Reading a minibinder's interface with a Knr4/Smi1-like protein

The starting design is an 89-residue helical minibinder set against a Knr4/Smi1-like domain-containing protein from Streptomycetaceae. All structures and binding effects here are computed, and none is measured.

Target: MNNFDQLIGRTATKAAQGTRTPSPIPIEQLQQAERLLGFPLHPLLAALYRHVADGGFGPQPLLPLIGEDPEDQESSAVGSYLGRTAPEAAGSWWSWPHRVLPIMDRGCNIVTCVDCQDTQGTVLLFDPHRTRDSLSRGWLVEADNLAEWLENWLAGRDRHRDHTADKASAMPPWADASSRLHSD

Starting design: MKKFFGEKFPKRFSLDPLSEETLEEAIEEGVDEGIERVAEALEKKGVKLTKFQVDFLKSQFRYIAEEAAEENPDGEEEAKREFLKKFFG

Here is the predicted structure of the unmutated complex.
């Protein structure tokens, strides 16, 4: 018994109402993803992939964890993270915070992520249009934790914020962005 | 000139600068095409930028060019040059 069992069940019920919701992933695929990433997913996020669906649900469809095309990095959470953290970065102009996993493409190069480093699973939004002065300013808190983020979706509270610009203007800055971008 | 993307991060690896000719060619092209030329030149040196990195550069290069043009229509080219020299020169 844990506090997330009911939330996972309600999420699965709503996800099943969607068109073309993929099957959940087997444990072996989760283990492969974590080997590719070099870190474990936040436990609730792992449970979503394992017990709800391999993406395809949420306010926008969540990305599949690994996907089927390794060359199409945009099409999966793992591919997106590896592409954003690639060690061949050419200069001092780019950094991606460690263990912050992209999970949802919002359009306009905006992405929702889960911070897999902390126990809350803080849900972050990266908006490159807000980085005029510094990269850190593009990082916003979409929800204080993944459970709250799911509750908002289940309750329909997120649909009044369909426009990404309106959503970003209401979100507080991620206070840890600068330190997390300069890690390592 | 306006401050452009002032925050810097430690480089993971050392990079040889791109040639002045390559940078000037990138400046003469449109924003997207100029960044694609920079990415192609880096690839010839063995450094492959990911799509996410290229898309981010395009958005920043566009922002700098548009901001400079709003202040002074003649300033766009110099703002582009300063941006590219800062990161690739």
């Amino acid at each position: 018994m844990n506090n997330f069992d009911q939330l996972i069940g309600r999420t699965a019920t709503k996800a099943a109402q969607g068109t073309r919701t993929p099957s959940p992933i087997p444990i072996e695929q989760l283990q492969q993803a974590e080997r590719l990433l070099g870190f474990p997913l936040h436990p609730l996020l792992a449970a979503l992939y394992r017990h709800v669906a391999d993406g395809g649900f949420g306010p926008q469809p969540l990305l599949p964890l690994i996907g089927e095309d390794p060359e199409d990095q945009e099409s999966s959470a793992v591919g997106s993270y590896l592409g954003r953290t690639a060690p061949e970065a050419a200069g001092s102009w780019w950094s991606w915070p460690h263990r912050v996993l992209p999970i949802m493409d919002r359009g306009c190069n905006i992405v929702t992520c889960v911070d897999c480093q902390d126990t809350q699973g803080t849900v972050l939004l990266f908006d490159p249009h807000r980085t005029r002065d510094s990269l850190s300013r593009g990082w916003l808190v979409e929800a204080d934790n993944l459970a709250e983020w799911l509750e908002n979706w289940l309750a329909g509270r997120d649909r009044h914020r369909d426009h990404t610009a309106d959503k970003a203007s209401a979100m507080p800055p991620w206070a840890d962005a600068s330190s997390r971008l300069h890690s390592d | 000139m306006k401050k452009f993307f002032g925050e810097k991060f430690p480089k993971r690896f050392s990079l040889d600068p791109l040639s002045e000719e390559t940078l000037e060619e990138a400046i003469e092209e449109g924003v997207d095409e100029g960044i694609e030329r920079v990415a192609e030149a880096l690839e010839k040196k063995g450094v492959k930028l990911t799509k996410f990195q290229v898309d981010f550069l395009k958005s920043q290069f566009r922002y700098i060019a548009e901001e400079a043009a709003e202040e002074n229509p003649d300033g766009e080219e110099e703002a582009k040059r300063e941006f590219l020299k800062k990161f690739f020169g």

The binder lies mostly across target loops. On its fourth helix, Phe56 sits among the target's Trp93, Trp94, Phe126, Pro128, Thr131 and Leu135, while Phe52 rests near target Glu74 and Arg84. On the first helix, Phe9 meets target Ser92 and its neighbors. Each candidate adds swaps to the working design, the best so far. Below, residues belong to the binder unless assigned to the target.

1. Will E20D, F52N, S59V and A68Y let the binder engage the target more strongly? Prediction: yes, more strongly. Phe52 lies against a largely polar patch, and the smaller Asn52 hydrogen-bonds to target Glu74 there. Ser59 only grazes target Pro128, whereas Val59 packs against the target's Asn109, Pro128 and His129. Glu67 gains a salt bridge to target Arg132, though Lys51 trades its own with target Glu74 for a backbone hydrogen bond. Positions 20 and 68 make no steady contact. A better fit at 52 and 59 plausibly helps, and all four swaps enter the working design.

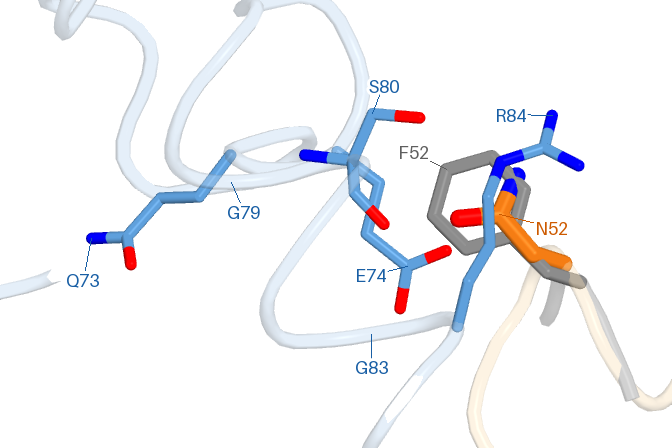
F52N beside target Glu74, Gly83 and Arg84, with the old side chain gray, the new one orange and target residues blue. The close-ups each come from a single predicted structure, whose polar contacts are dashed; a bond that most other predictions lack is treated as absent in the text.

2. Which way does affinity move with F5Y, G6Y, F13Y and V59H? Prediction: sharply downward. The candidate has no reliable pose, so its contacts are unknown. Histidine may be too bulky for Val59's place beside target Pro128, but three new tyrosines confound that reading.

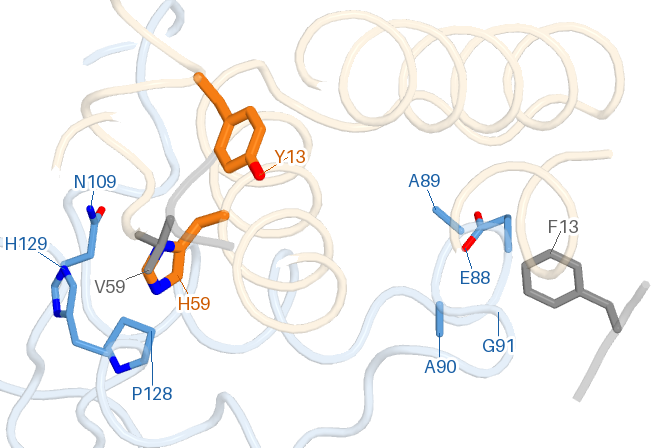
V59H and F13Y overlaid on the earlier pose, near target Glu88, Pro128 and His129.

3. Assume K3M, R12W, K48I and T50M are introduced. Does binding drop? Prediction: yes, steeply, and no clear placement emerges. Arg12 forms a salt bridge with target Asp184, and Thr50 hydrogen-bonds to the backbone of target Gly83. Their greasy replacements may sacrifice both links.

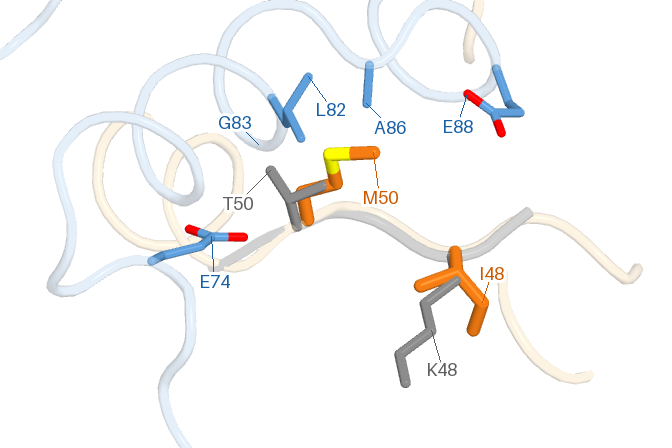
T50M and K48I on the earlier pose, near target Gly83, Ala86 and Glu88.

4. Is the candidate with K3N, E7L, Q60M and F87Y an improvement? Prediction: no, a large step backward. Its position on the target is uncertain. Glu7 hydrogen-bonds to target His182 and Gln60 to target Thr131, jobs that leucine and methionine are ill equipped to inherit.

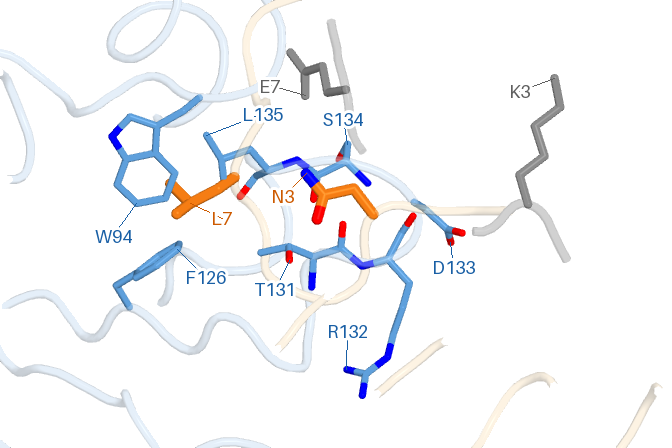
E7L and K3N on the earlier pose, near target Arg132, Ser134 and Leu135.

5. Will E7Q, P10A, L49I and F56Y strengthen the hold? Prediction: no, it is far weaker. Tyr56 gains a hydrogen bond to target Thr131 but loses Phe56's packing on target Phe126, so a hydroxyl may suit this mostly nonpolar pocket poorly. The pose also shifts, Gln7 lacks the bond to target His182, and Ile49 loses target Ala89.

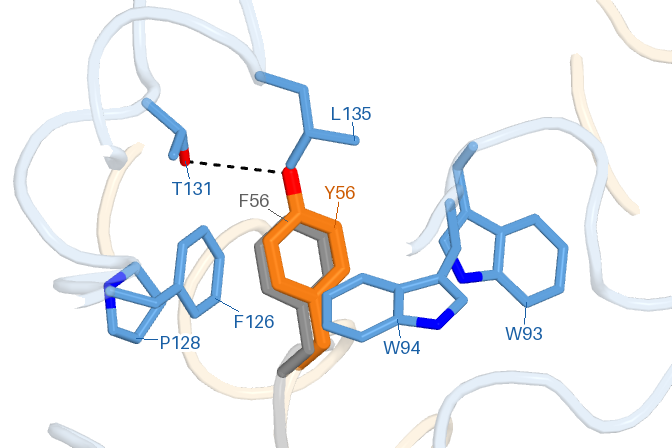
F56Y among target Trp93, Trp94, Phe126 and Thr131.

6. Where does affinity go with F5Y, K8D, L15W and L49D? Prediction: a long way down, with no dependable pose. Leu49 packs against target Ala89 and Trp93, where an aspartate would probably pay to shed its water. K8D also reverses a charge beside target Ser92.

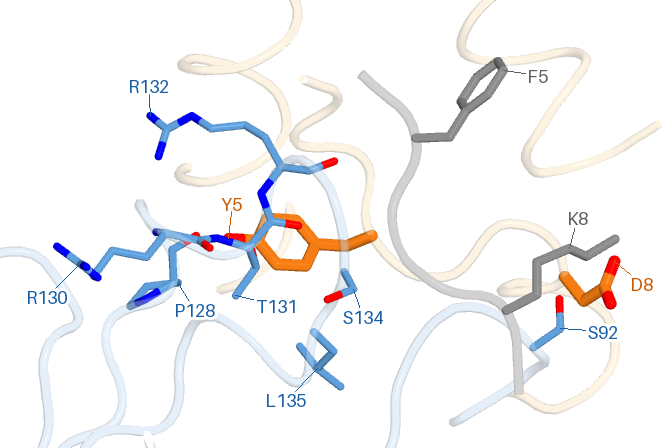
F5Y and K8D on the earlier pose, near target Ser92 and Arg132.

7. Suppose G6Y, F9H, T50N and Q53V go in. Does binding fall? Prediction: yes, heavily. The binder finds no convincing seat. Phe9 touches the target's Trp94, Leu135 and Leu181, which may disfavor polar histidine, and valine may be too short to match Gln53's reach to target Trp93 and Trp94.

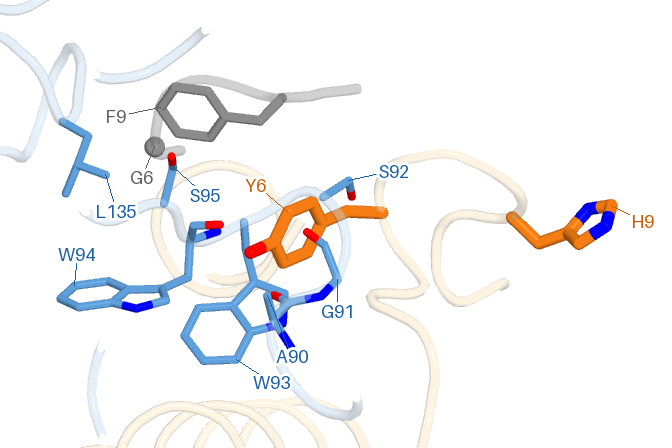
F9H and G6Y on the earlier pose, near target Ser92, Trp94 and Leu135.

8. Do P10L, L49F, N52F and V59I improve on the working design? Prediction: no, a step backward. Phe52 covers more target surface but forfeits Asn52's hydrogen bonds to target Glu74. Phe49 loses target Ala89, Ile59 loses target Asn109, and the shifted pose puts Asp55 near the like charge of target Glu74. Here larger side chains seem to fit less well.

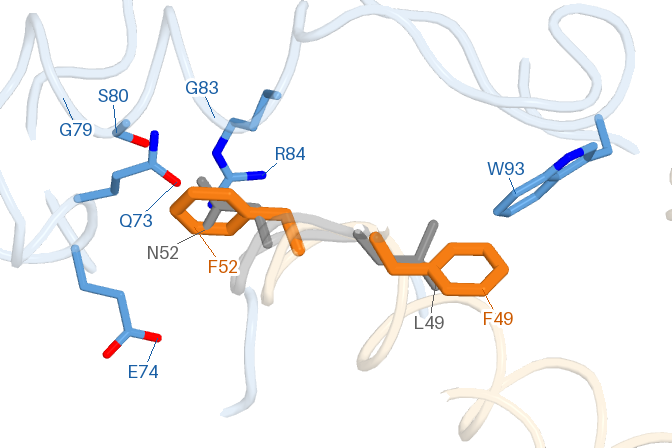
N52F and L49F beside target Glu74, Arg84 and Trp93.

9. Will K2R, L49F, N52Y and F87W make the binder engage more strongly? Prediction: no, much less strongly, and the pose is unresolved. Larger rings replace Leu49 and Phe87, both on target Trp93, and Asn52 at target Glu74. Crowding is a possible cause.

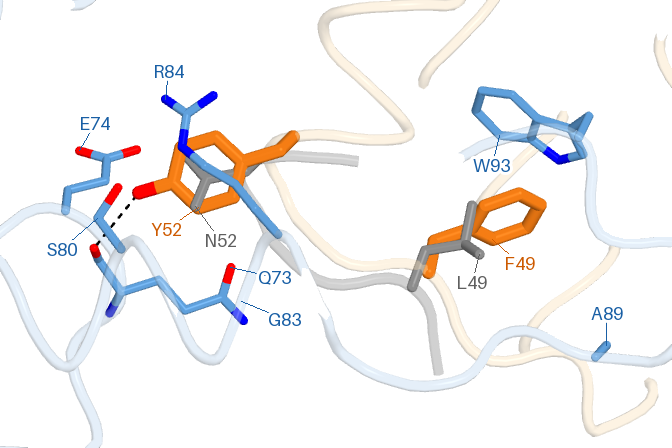
N52Y and L49F near target Glu74, Arg84 and Trp93.

10. Which direction does affinity take with G6N, E43K, N52F and V59S? Prediction: steeply downward. The candidate undoes both interface swaps from candidate 1, possibly giving up their gains at target Glu74 and Pro128. Without a trustworthy pose, the other two swaps remain suspects as well.

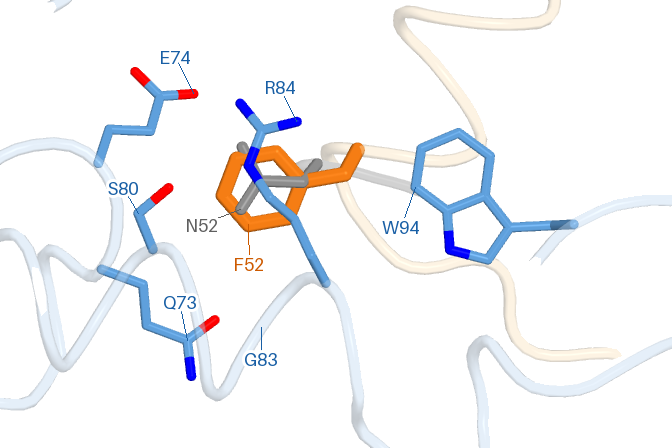
N52F near target Glu74, Gly83 and Arg84.

11. Assume F9V, K11I, F13Y and F87H are made. Does binding decline? Prediction: yes, greatly, with no settled arrangement. All three phenylalanines touch the target loop running from Pro87 to Ser95. Shrinking one and making two more polar may weaken that packing.

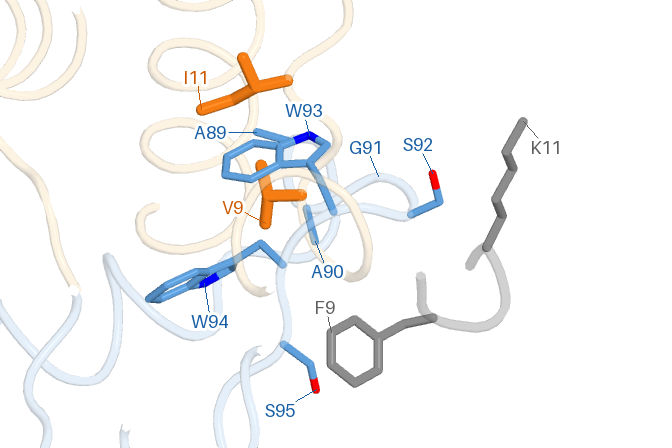
F9V and K11I on the earlier pose, near target Ser92, Trp93 and Trp94.

12. Is the F9L, L49R, K51Y and Y63W candidate a step forward? Prediction: no, a big step back. No pose stands out. L49R brings a charge to the nonpolar contact with target Trp93, and F9L removes a well-packed ring. Either could contribute, as could changes beside target Glu74 and Arg132.

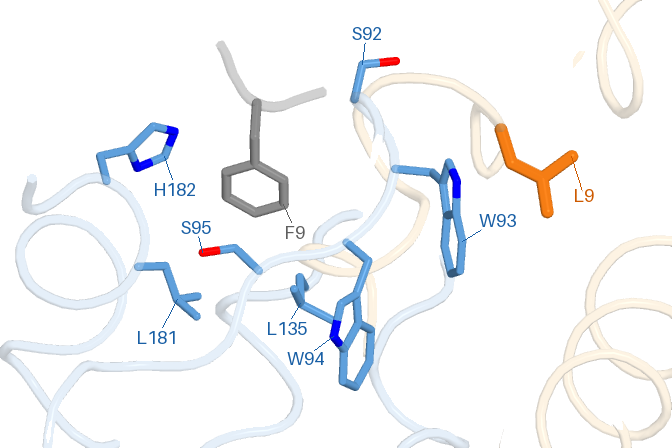
F9L on the earlier pose, among target Trp94, Leu135 and Leu181.

13. Will K3E, N52F, V59S and Q60Y tighten the interaction? Prediction: no, it is much looser. In a shifted pose, Ser59 hydrogen-bonds to target Asn109 and His129. However, Phe52 drops the hydrogen bonds to target Glu74, and Tyr60 leans on target Arg132 instead of bonding to target Thr131. The new bonds apparently fail to cover the losses.

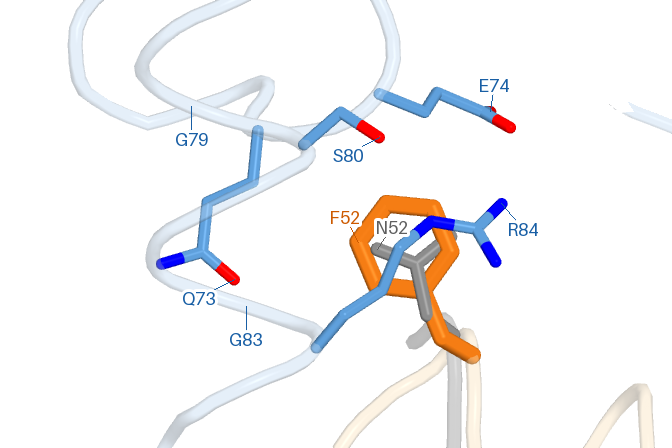
N52F against target Gln73, Glu74, Ser80 and Arg84.

14. How does affinity move with K2L, K8R, L49N and F87H? Prediction: far downward, and the binder's placement is unclear. Leu49 and Phe87 both rest on target Trp93, whose broad ring probably prefers them to asparagine and histidine.

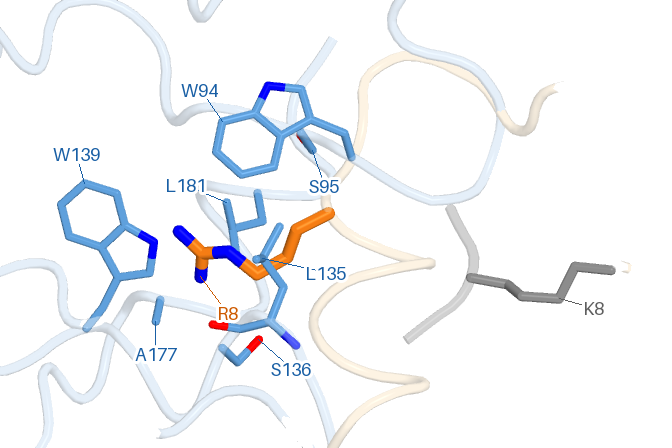
K8R on the earlier pose, near target Ser95, Leu135 and Leu181.

15. Suppose P10Q, V31P, Y63V and F87Y are introduced. Does binding drop? Prediction: no, it rises. The pose shifts, and Val63 packs on target His129 while Ile64 takes over Tyr63's contact with target Arg132. Tyr87 keeps the ring contact with target Ser92 and Trp93, so this swap, also in candidate 4, can be tolerated. Phe9 loses its backbone bond to target Ser92, and positions 10 and 31 make no steady contact. The fourth helix may seat better, though no swap is isolated. All four join the working design.

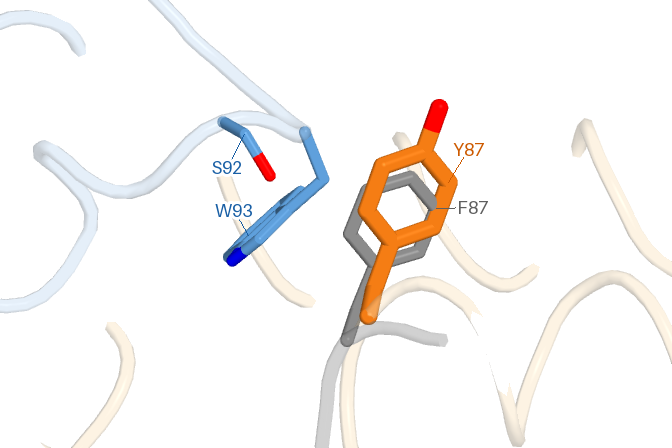
F87Y beside target Ser92 and Trp93.

16. Do D55E, V59P, R62P and F88N make an improvement? Prediction: no, a major setback, with no credible pose. Two prolines probably disrupt the fourth helix, since proline cannot donate a backbone hydrogen bond. F88N also removes a ring from target Trp93.

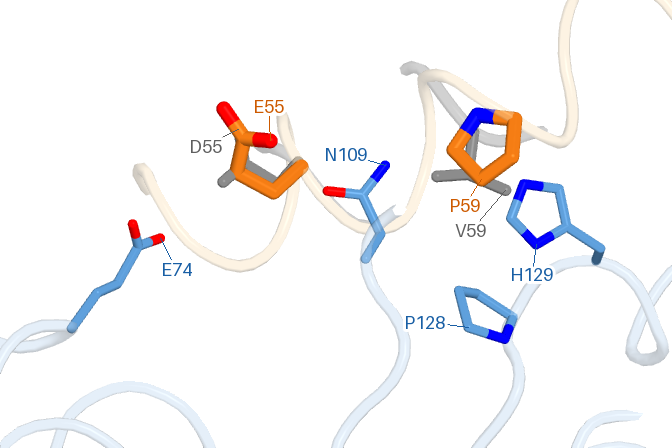
V59P and D55E near target Glu74, Asn109, Pro128 and His129.

17. Will Q53F, D55N, Y87V and F88I let the binder grip more strongly? Prediction: no, far less strongly. Asn55 gains a hydrogen bond to target Glu74, but Phe53 loses Gln53's bond to the backbone of target Ala86 and touches target Trp94 instead of Trp93. Val87 keeps only target Trp93, while Ile88 and Leu49 lose it. Thinner packing around that tryptophan is a likely cost.

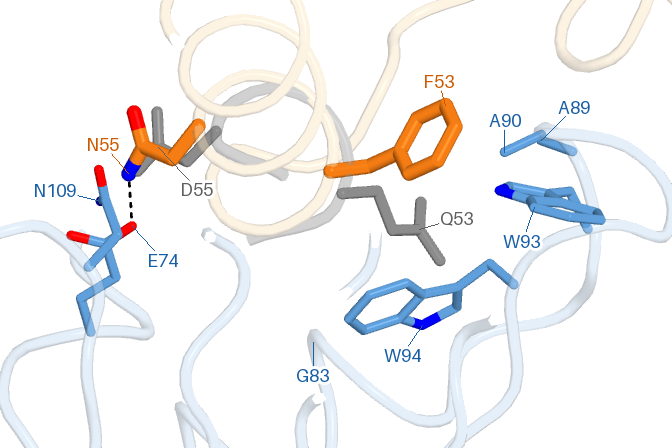
Q53F and D55N near target Glu74, Trp93 and Trp94.

The best design overall is candidate 15, carrying E20D, F52N, S59V, A68Y, P10Q, V31P, Y63V and F87Y. It is predicted to bind far better than the start, with a confidently modelled interface.

Final design: MKKFFGEKFQKRFSLDPLSDETLEEAIEEGPDEGIERVAEALEKKGVKLTKNQVDFLKVQFRVIAEEYAEENPDGEEEAKREFLKKYFG

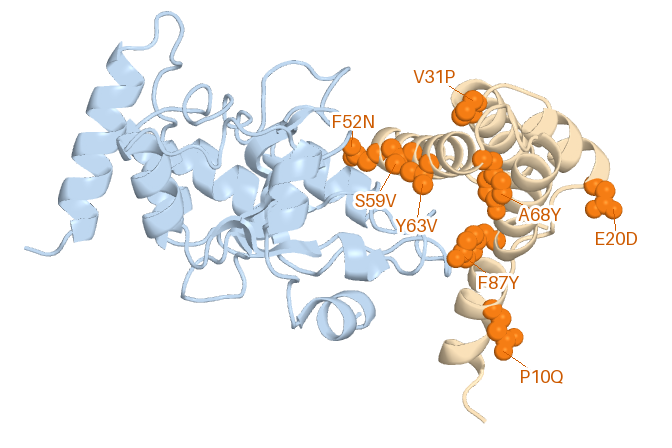
The final complex, with the target pale blue, the binder pale orange and side chains that differ from the start as orange spheres.

What does this target want? The predictions favor nonpolar packing around its Trp93, supplied by Leu49, Leu57 and aromatic rings at 87 and 88, with Phe56 filling the pocket by target Trp94 and Phe126. They favor compact valines at 59 and 63 against target His129, and Ile64 against target Arg132.

Around that core, they favor well-placed polar partners: Thr50 for the backbone of target Gly83, Asn52 for target Glu74, Gln53 for the backbone of target Ala86, Gln60 for target Thr131 and Glu67 for target Arg132. Because swaps always come in groups, the warnings are inferences. The predictions argue against charged or polar side chains at 49, rings at 52, 53 or 60, a hydroxyl at 56, small replacements at 87 and 88, and proline within the fourth helix.